Changing a nanobody against a bacterial T9SS sorting domain

The target was a bacterial T9SS type A sorting domain-containing protein.

Target sequence: MRTTIQPSHNTTSIAGIYPNPFNSTTMLELNLAHSGYVQVTIVNVLGREVSRPVASWHQRGTQRLMIDADYLPAGIYFVRVVTGDGFSQVRKILLLP

Starting nanobody, numbered sequentially along the chain: QVQLVESGGGLVQAGGSLRLSCAASGATFIPDAMTWFRQAPGKEREFVAAVEDSSVVTTYLPSVKGRFTISRDNAKNTVYLQMSSLKPEDTAVYYCGGVHIITSPYPGLFKYWGQGTQVTVSS

Backbone model:
Amino acid sequence: MRTTIQPSHNTTSIAGIYPNPFNSTTMLELNLAHSGYVQVTIVNVLGREVSRPVASWHQRGTQRLMIDADYLPAGIYFVRVVTGDGFSQVRKILLLP
Amino acid sequence: QVQLVESGGGLVQAGGSLRLSCAASGATFIPDAMTWFRQAPGKEREFVAAVEDSSVVTTYLPSVKGRFTISRDNAKNTVYLQMSSLKPEDTAVYYCGGVHIITSPYPGLFKYWGQGTQVTVSS
């Protein structure tokens, strides 16, 4: 019998980004463990920030945050998610023509 | 420790072709994206092309689209740039780069670059 630990409610995590690939708009599903600041940035392959779709305070819980990239050229991008509770992660997103 | 070595550069007449290769050594991972950049004397580094790890999405600098083709061979951890219809304006040092997502202990993007290979296109 293994010990079952369910830390998802106490730990901020990215549940997913869908659709991916996407045409113009995709959705970040974020499990936010603590209410606080959330920053979501889009970074290109040069490592330069090209968009900041989210930069505001959010309540704990499941947050569904729109990522609108309609004005960016089709290509390969990275989404950086940073939260006030110390969470920091990056995901690859693929913007179709 | 990842090292990128570009090859295939040289001198070519306008209208000619070259195939650049970039081999990675020391990597235990497949980069999330591989890129080509170029830099001419006195100019800023310019993005040329990128391909992601599944080769489904590629992107190109508009001025090279249709003339250059990026591809990658993940088994050899190698990226290629097939250049055709070369113009004097394509003269530059060409650099291969990689971008890899680090999830721990310090999450972020790991970027790394090669030493470059010279491409010179004479009129």
């Amino acid at each position: 019998m293994r010990t079952t630990i369910q830390p998802s409610h106490n730990t901020t995590s990215i549940a997913g980004i869908y659709p991916n690939p996407f045409n113009s708009t995709t959705m970040l599903e974020l499990n936010l463990a603590h209410s606080g600041y959330v920053q979501v940035t889009i970074v290109n392959v040069l490592g330069r920030e090209v968009s900041r779709p989210v930069a505001s305070w959010h309540q704990r819980g499941t947050q569904r945050l729109m990522i609108d990239a309609d004005y960016l050229p089709a290509g390969i991008y990275f989404v950086r998610v940073v939260t006030g509770d110390g969470f920091s992660q990056v995901r690859k997103i693929l913007l179709l023509p | 420790q990842v090292q990128l070595v570009e090859s295939g550069g040289g001198l070519v007449q306008a209208g000619g072709s070259l195939r650049l290769s970039c081999a990675a050594s020391g990597a235990t991972f497949i980069p999330d994206a591989m890129t080509w950049f170029r830099q001419a004397p006195g100019k800023e580094r310019e993005f040329v092309a990128a391909v992601e790890d599944s080769s489904v999405v590629t992107t190109y600098l508009p001025s090279v689209k249709g003339r250059f083709t990026i591809s990658r061979d993940n088994a050899k951890n190698t990226v290629y740039l097939q250049m055709s219809s070369l113009k004097p304006e394509d003269t530059a040092v060409y650099y291969c780069g990689g971008v890899h997502i680090i999830t721990s202990p310090y999450p972020g993007l790991f970027k790394y670059w090669g030493q470059g290979t010279q491409v010179t296109v004479s009129s």

The structures and binding outcomes described here were all computed, and none was measured.

The first trial, D32I+V99T, was predicted to bind far more weakly than the starting design, which remained the baseline. Binder D32 in CDR1 had only grazed target F78 and K92, while V99 in CDR3 had rested against F78. The variant could not be placed reliably on the target. A hydroxyl beside that aromatic ring may have been unfavorable, though the lost aspartate could also have mattered.

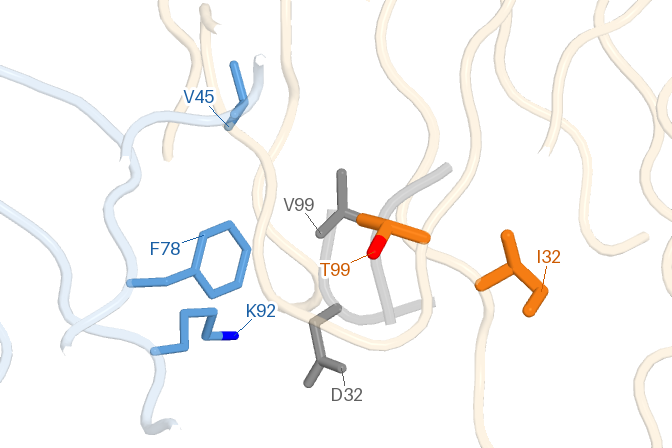
D32I+V99T laid onto the earlier pose near target V45, F78 and K92, with old side chains gray, new ones orange and target residues blue. Dashes in these pictures mark polar contacts in a single prediction; the description keeps to bonds found in a majority of the models.

With A33G+V57G, the modelled interface deteriorated sharply. Binder A33 in CDR1 had brushed target V45, I76 and F78, and V57 in CDR2 had lain against G75, I76 and L94. No dependable binding mode emerged, perhaps because the glycines removed nonpolar surface and loosened both loops.

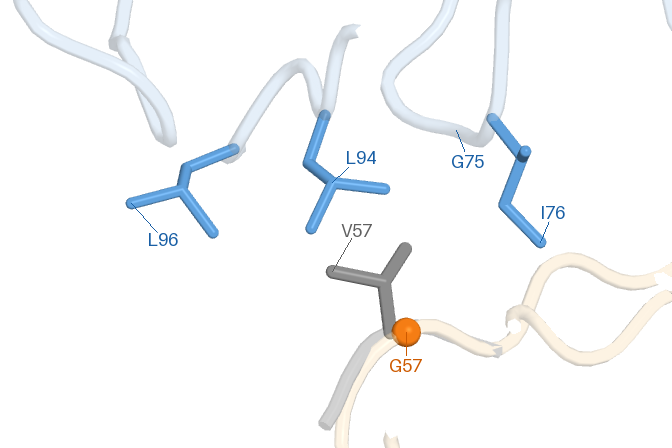
V57G laid onto the earlier pose, beside target G75, I76, L94 and L96.

D53S+L109I was predicted to bind more weakly and was set aside. In CDR2, the salt bridge from D53 to target K92 became a serine hydrogen bond, and binder D32 gained a backbone hydrogen bond to that lysine. In CDR3, isoleucine kept the leucine's contacts with target V43, F78 and V90. These contacts did not reveal which change was costly.

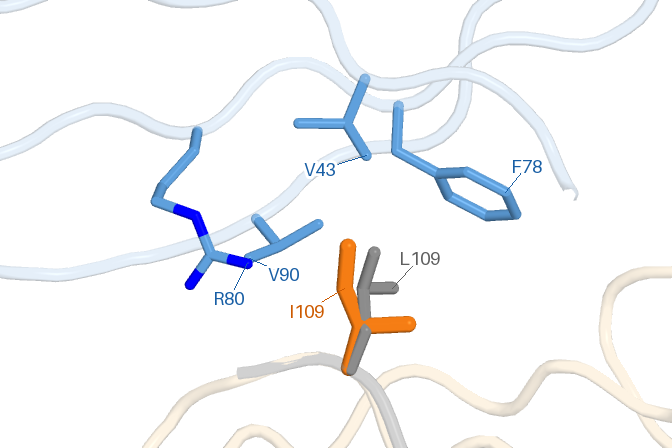
L109I among target V43, F78, R80 and V90.

K111F improved the modelled interface and became the baseline. The CDR3 lysine had hydrogen-bonded to the backbone of target L46 and leaned on G47. Phenylalanine gave up that bond but covered V45, L46 and G47, and the binder's framework F47 also reached target L46. This largely nonpolar target loop apparently suited a broad ring better than a charged chain.

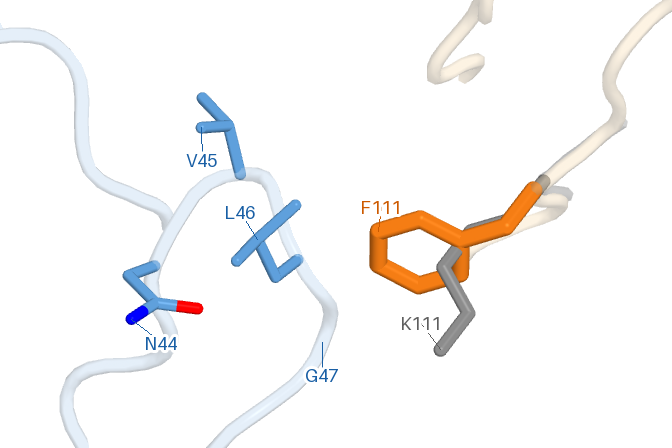
K111F against target N44, V45, L46 and G47.

Next came A33V+E52D, which was predicted to bind more tightly and was carried forward. Valine turned the glancing contact at binder position 33 into real packing on target I76 and F78. In CDR2, the shorter aspartate kept the salt bridge to target K92 while losing the glutamate's packing on I76, K92 and L94. Binder F111 now reached target V43, although binder F47, V57 and I101 lost touch with target L46, G75 and R91, respectively. Better filling beside F78 was a plausible explanation, but neither change was tested alone.

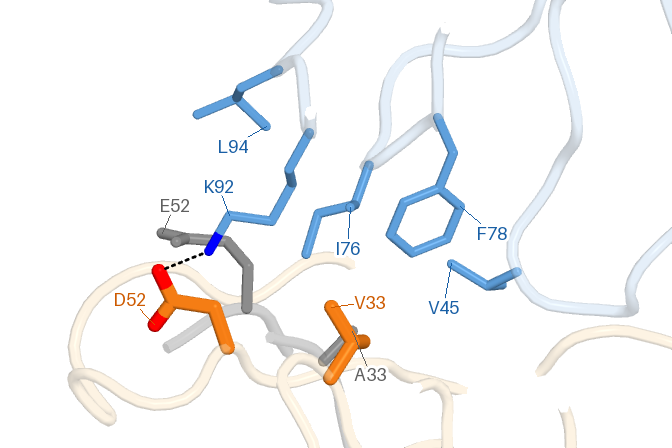
A33V+E52D with target V45, I76, F78, K92 and L94.

Y106F left the modelled interface essentially unchanged, and the baseline kept its tyrosine. Neither ring made lasting contact with the target from this CDR3 position, so the hydroxyl probably had little to contribute there.

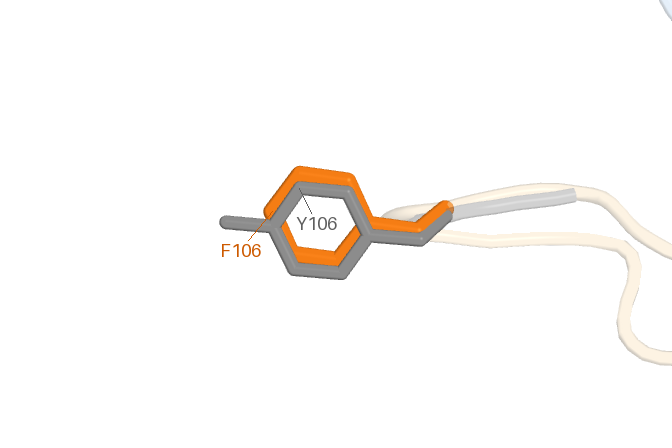
Y106F, with no target residue near enough to be drawn.

For I101R+L109F, predicted binding was much weaker. Both CDR3 residues had packed on target F78 and V90, with L109 also touching V43, and the variant had no trustworthy placement. Arginine would have brought charge onto a hydrophobic patch near target K92, while phenylalanine may have crowded the space that leucine filled.

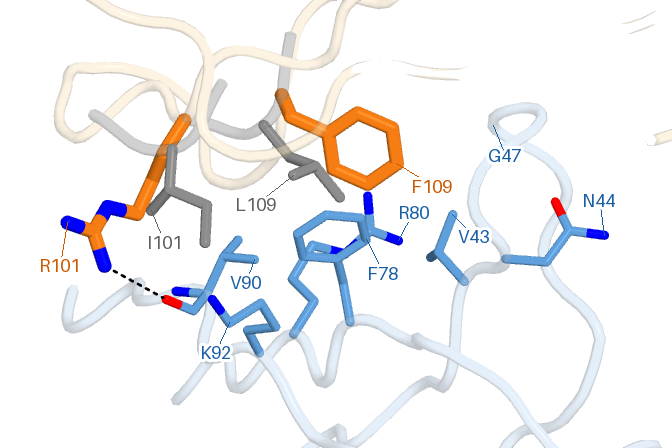
I101R+L109F near target V43, F78, R80, V90 and K92.

The modelled interface also deteriorated severely with V33F+V99W+F111M. Binder V33 had sat on target I76 and F78, V99 on V45 and F78, and F111 across V43 and the V45 to G47 loop. The variant found no reliable position. Large rings in place of the valines probably overfilled the space around F78, though the loss of the ring at 111 may have contributed.

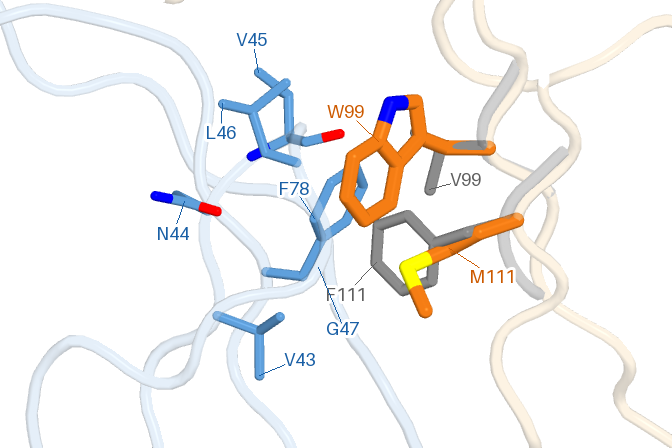
V99W+F111M laid onto the earlier pose, with target V43, the N44 to G47 loop and F78.

P31F+D53T+V56G was predicted to bind more tightly and became the new baseline. Binder positions 31 in CDR1 and 56 in CDR2 had no persistent target contact before or after, and T53 abandoned the salt bridge to target K92. Its neighbors took up that lysine: D32 formed a backbone hydrogen bond, S54 added a hydrogen bond, and D52 packed against it. Meanwhile, binder V57 lost target I76 and binder V99 lost target V45. The benefit seemed indirect, perhaps from the loops settling differently around K92, and could not be assigned to any one change.

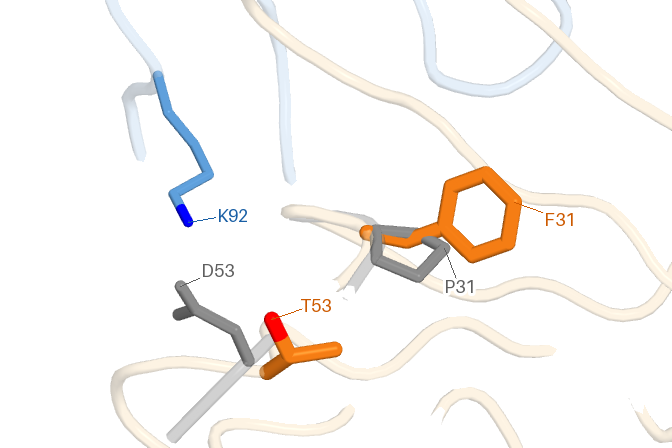
P31F+D53T with target K92.

D52W+T103H+L109V gave a far poorer modelled interface. Binder D52 had paired with target K92, T103 in CDR3 had made a backbone hydrogen bond to Q89, and L109 had covered V43, F78 and V90. The variant could not be positioned with confidence. Replacing the lysine's acidic partner with a bulky indole was a likely cause, though the other changes were not cleared.

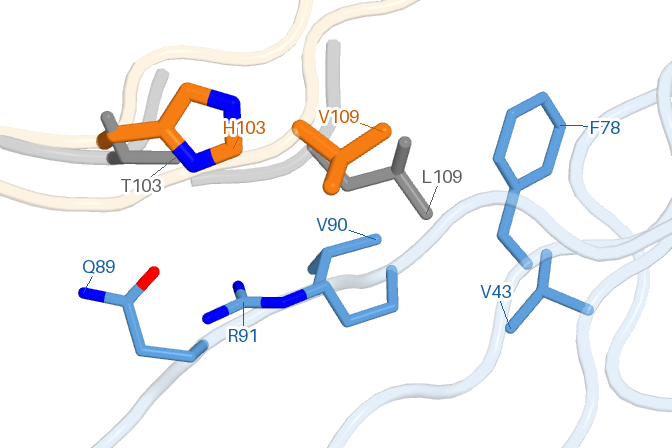
T103H+L109V laid onto the earlier pose, near target V43, F78, Q89, V90 and R91.

D52Q+P107Q, too, was predicted to bind far more weakly. Binder Q52 packed on target I76 and K92, but offered the lysine a neutral hydrogen bond in place of the salt bridge, and the bonds from binder D32 and S54 disappeared. In CDR3, Q107 kept the proline's contacts with target S88 and Q89 and added a hydrogen bond to the V90 backbone. That addition evidently did not make up for the disrupted network at K92, the loss of proline's rigidity, or both.

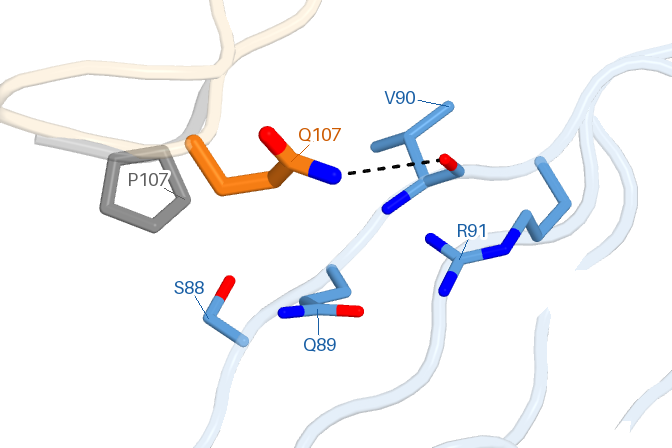
P107Q beside target S88, Q89, V90 and R91.

With T35R+T59V+P107N, the modelled interface deteriorated greatly. Binder R35, at the edge of CDR1, still packed on target V45 and gained a hydrogen bond to its backbone. V59 in CDR2 added target I76 to the threonine's contact with G75. N107, however, only skimmed target S88 and Q89, where proline had packed. That loss, or the cost of burying arginine against a nonpolar loop, may have outweighed the gains.

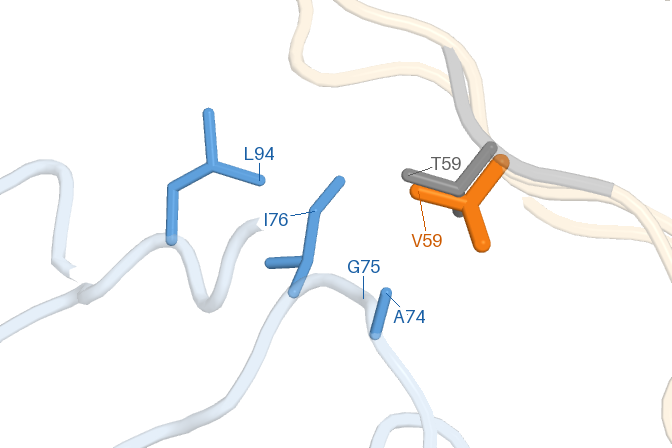
T59V near target A74, G75, I76 and L94.

On its own, F111L was predicted to bind more weakly. The baseline's phenylalanine by now spanned target V43, V45, L46, G47 and F78, whereas leucine reached only L46 and G47. Hydrophobicity alone was apparently insufficient, and the ring's breadth seemed to matter for bridging the target's loop and strands.

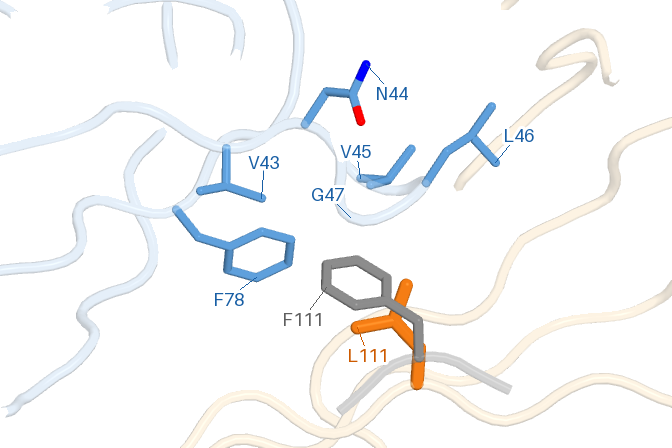
F111L with target V43, the N44 to G47 loop and F78.

The modelled interface deteriorated with V57Y+L109V+F111Y. Binder V57 had touched only target L94, while tyrosine also covered G75, I76 and L96 and hydrogen-bonded to the L95 backbone. Binder D52 gained target I76 and L94 as well. In CDR3, though, V109 lost target V43, and Y111 lost V43 and F78 while forming a hydrogen bond to the N44 backbone. Extra contact at the edge may have been a poor exchange for thinner packing at the center.

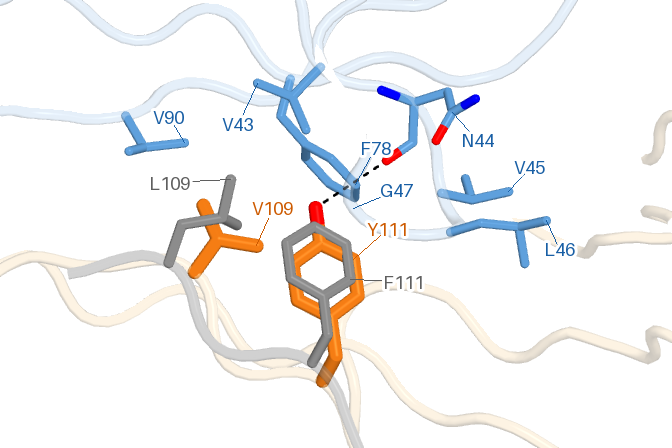
L109V+F111Y with target V43, the N44 to G47 loop, F78 and V90.

Much weaker binding was predicted for V33Y+I101F+T103Y. Binder V33 had fitted against target I76, F78 and K92, I101 against F78 and V90, and T103 had made its backbone bond to Q89. No credible placement was found. As with the earlier enlargements around F78, crowding was a reasonable guess, though no single ring could be blamed.

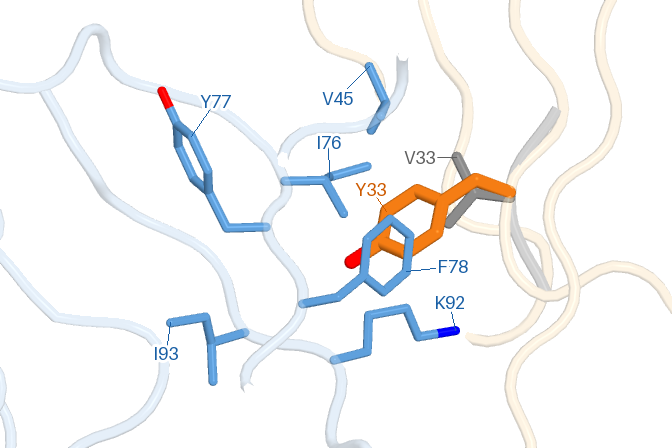
V33Y laid onto the earlier pose, near target V45, I76, F78 and K92.

T103H+L109I was predicted to bind about as tightly as the baseline and was not adopted. Histidine preserved the backbone hydrogen bond to target Q89 and added hydrogen bonds to Q89 and R91. Isoleucine stayed on target F78 and V90 but lost V43. The effects may have cancelled, or both may have been small. Since histidine was tolerated here and V109 had elsewhere allowed a defined complex, suspicion for the collapse of D52W+T103H+L109V fell more heavily on the tryptophan.

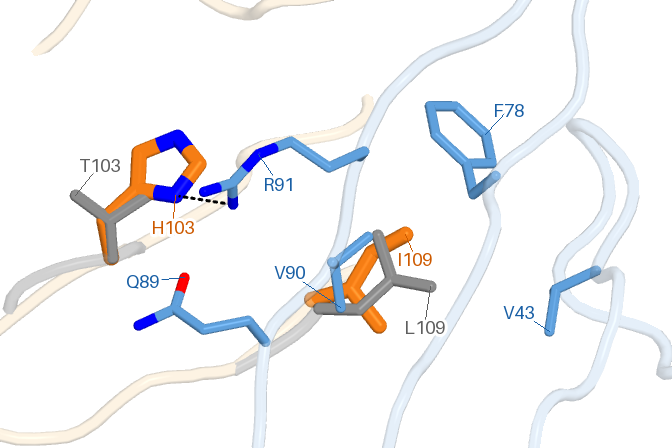
T103H+L109I with target V43, F78, Q89, V90 and R91.

The best design overall carried P31F+A33V+E52D+D53T+V56G+K111F. It was predicted to bind far more tightly than the starting nanobody, with a confidently modelled interface.

Final sequence: QVQLVESGGGLVQAGGSLRLSCAASGATFIFDVMTWFRQAPGKEREFVAAVDTSSGVTTYLPSVKGRFTISRDNAKNTVYLQMSSLKPEDTAVYYCGGVHIITSPYPGLFFYWGQGTQVTVSS

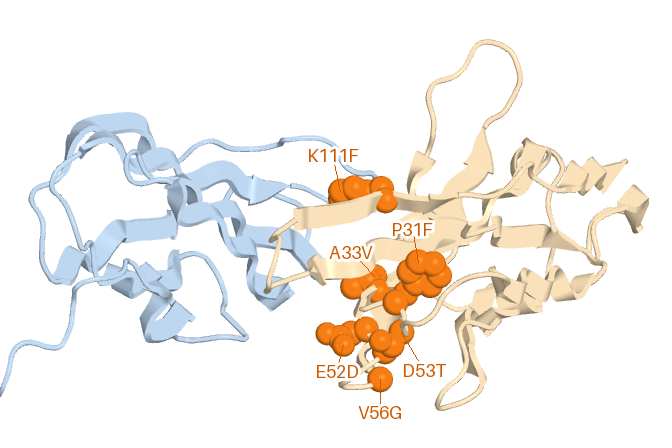
The whole final complex, with the target pale blue, the binder pale orange and side chains that differ from the start shown as orange spheres.

The predictions favored close nonpolar packing on the target strands around V43, I76, F78 and V90, supplied by binder V33, V99, I101 and L109. They also favored phenylalanine at 111, linking that patch to the target's V45 to G47 loop. This was the best-supported preference, since phenylalanine outdid both lysine and leucine in single changes. Binder T35, F37 and F47 covered more of the loop, and framework R45 hydrogen-bonded to the target L46 backbone, though it lay close to the like-charged target R48.

At target K92, the predictions favored an acidic residue at binder position 52, supported by hydrogen bonds from D32 and S54, while the acid at 53 was dispensable. Around the rim, binder V57 and T59 rested on target L94 and G75, P107 lay against S88 and Q89, and position 103 made a backbone bond that either threonine or histidine could provide.

The changes to avoid, judged mostly from combinations, were large rings or polar groups at the binder's aliphatic positions around target F78, glycines at 33 and 57, loss of the charge at 52, and replacement of P107. In these models, extra hydrogen bonds did not pay off when they came with poorer packing or a weakened hold on target K92.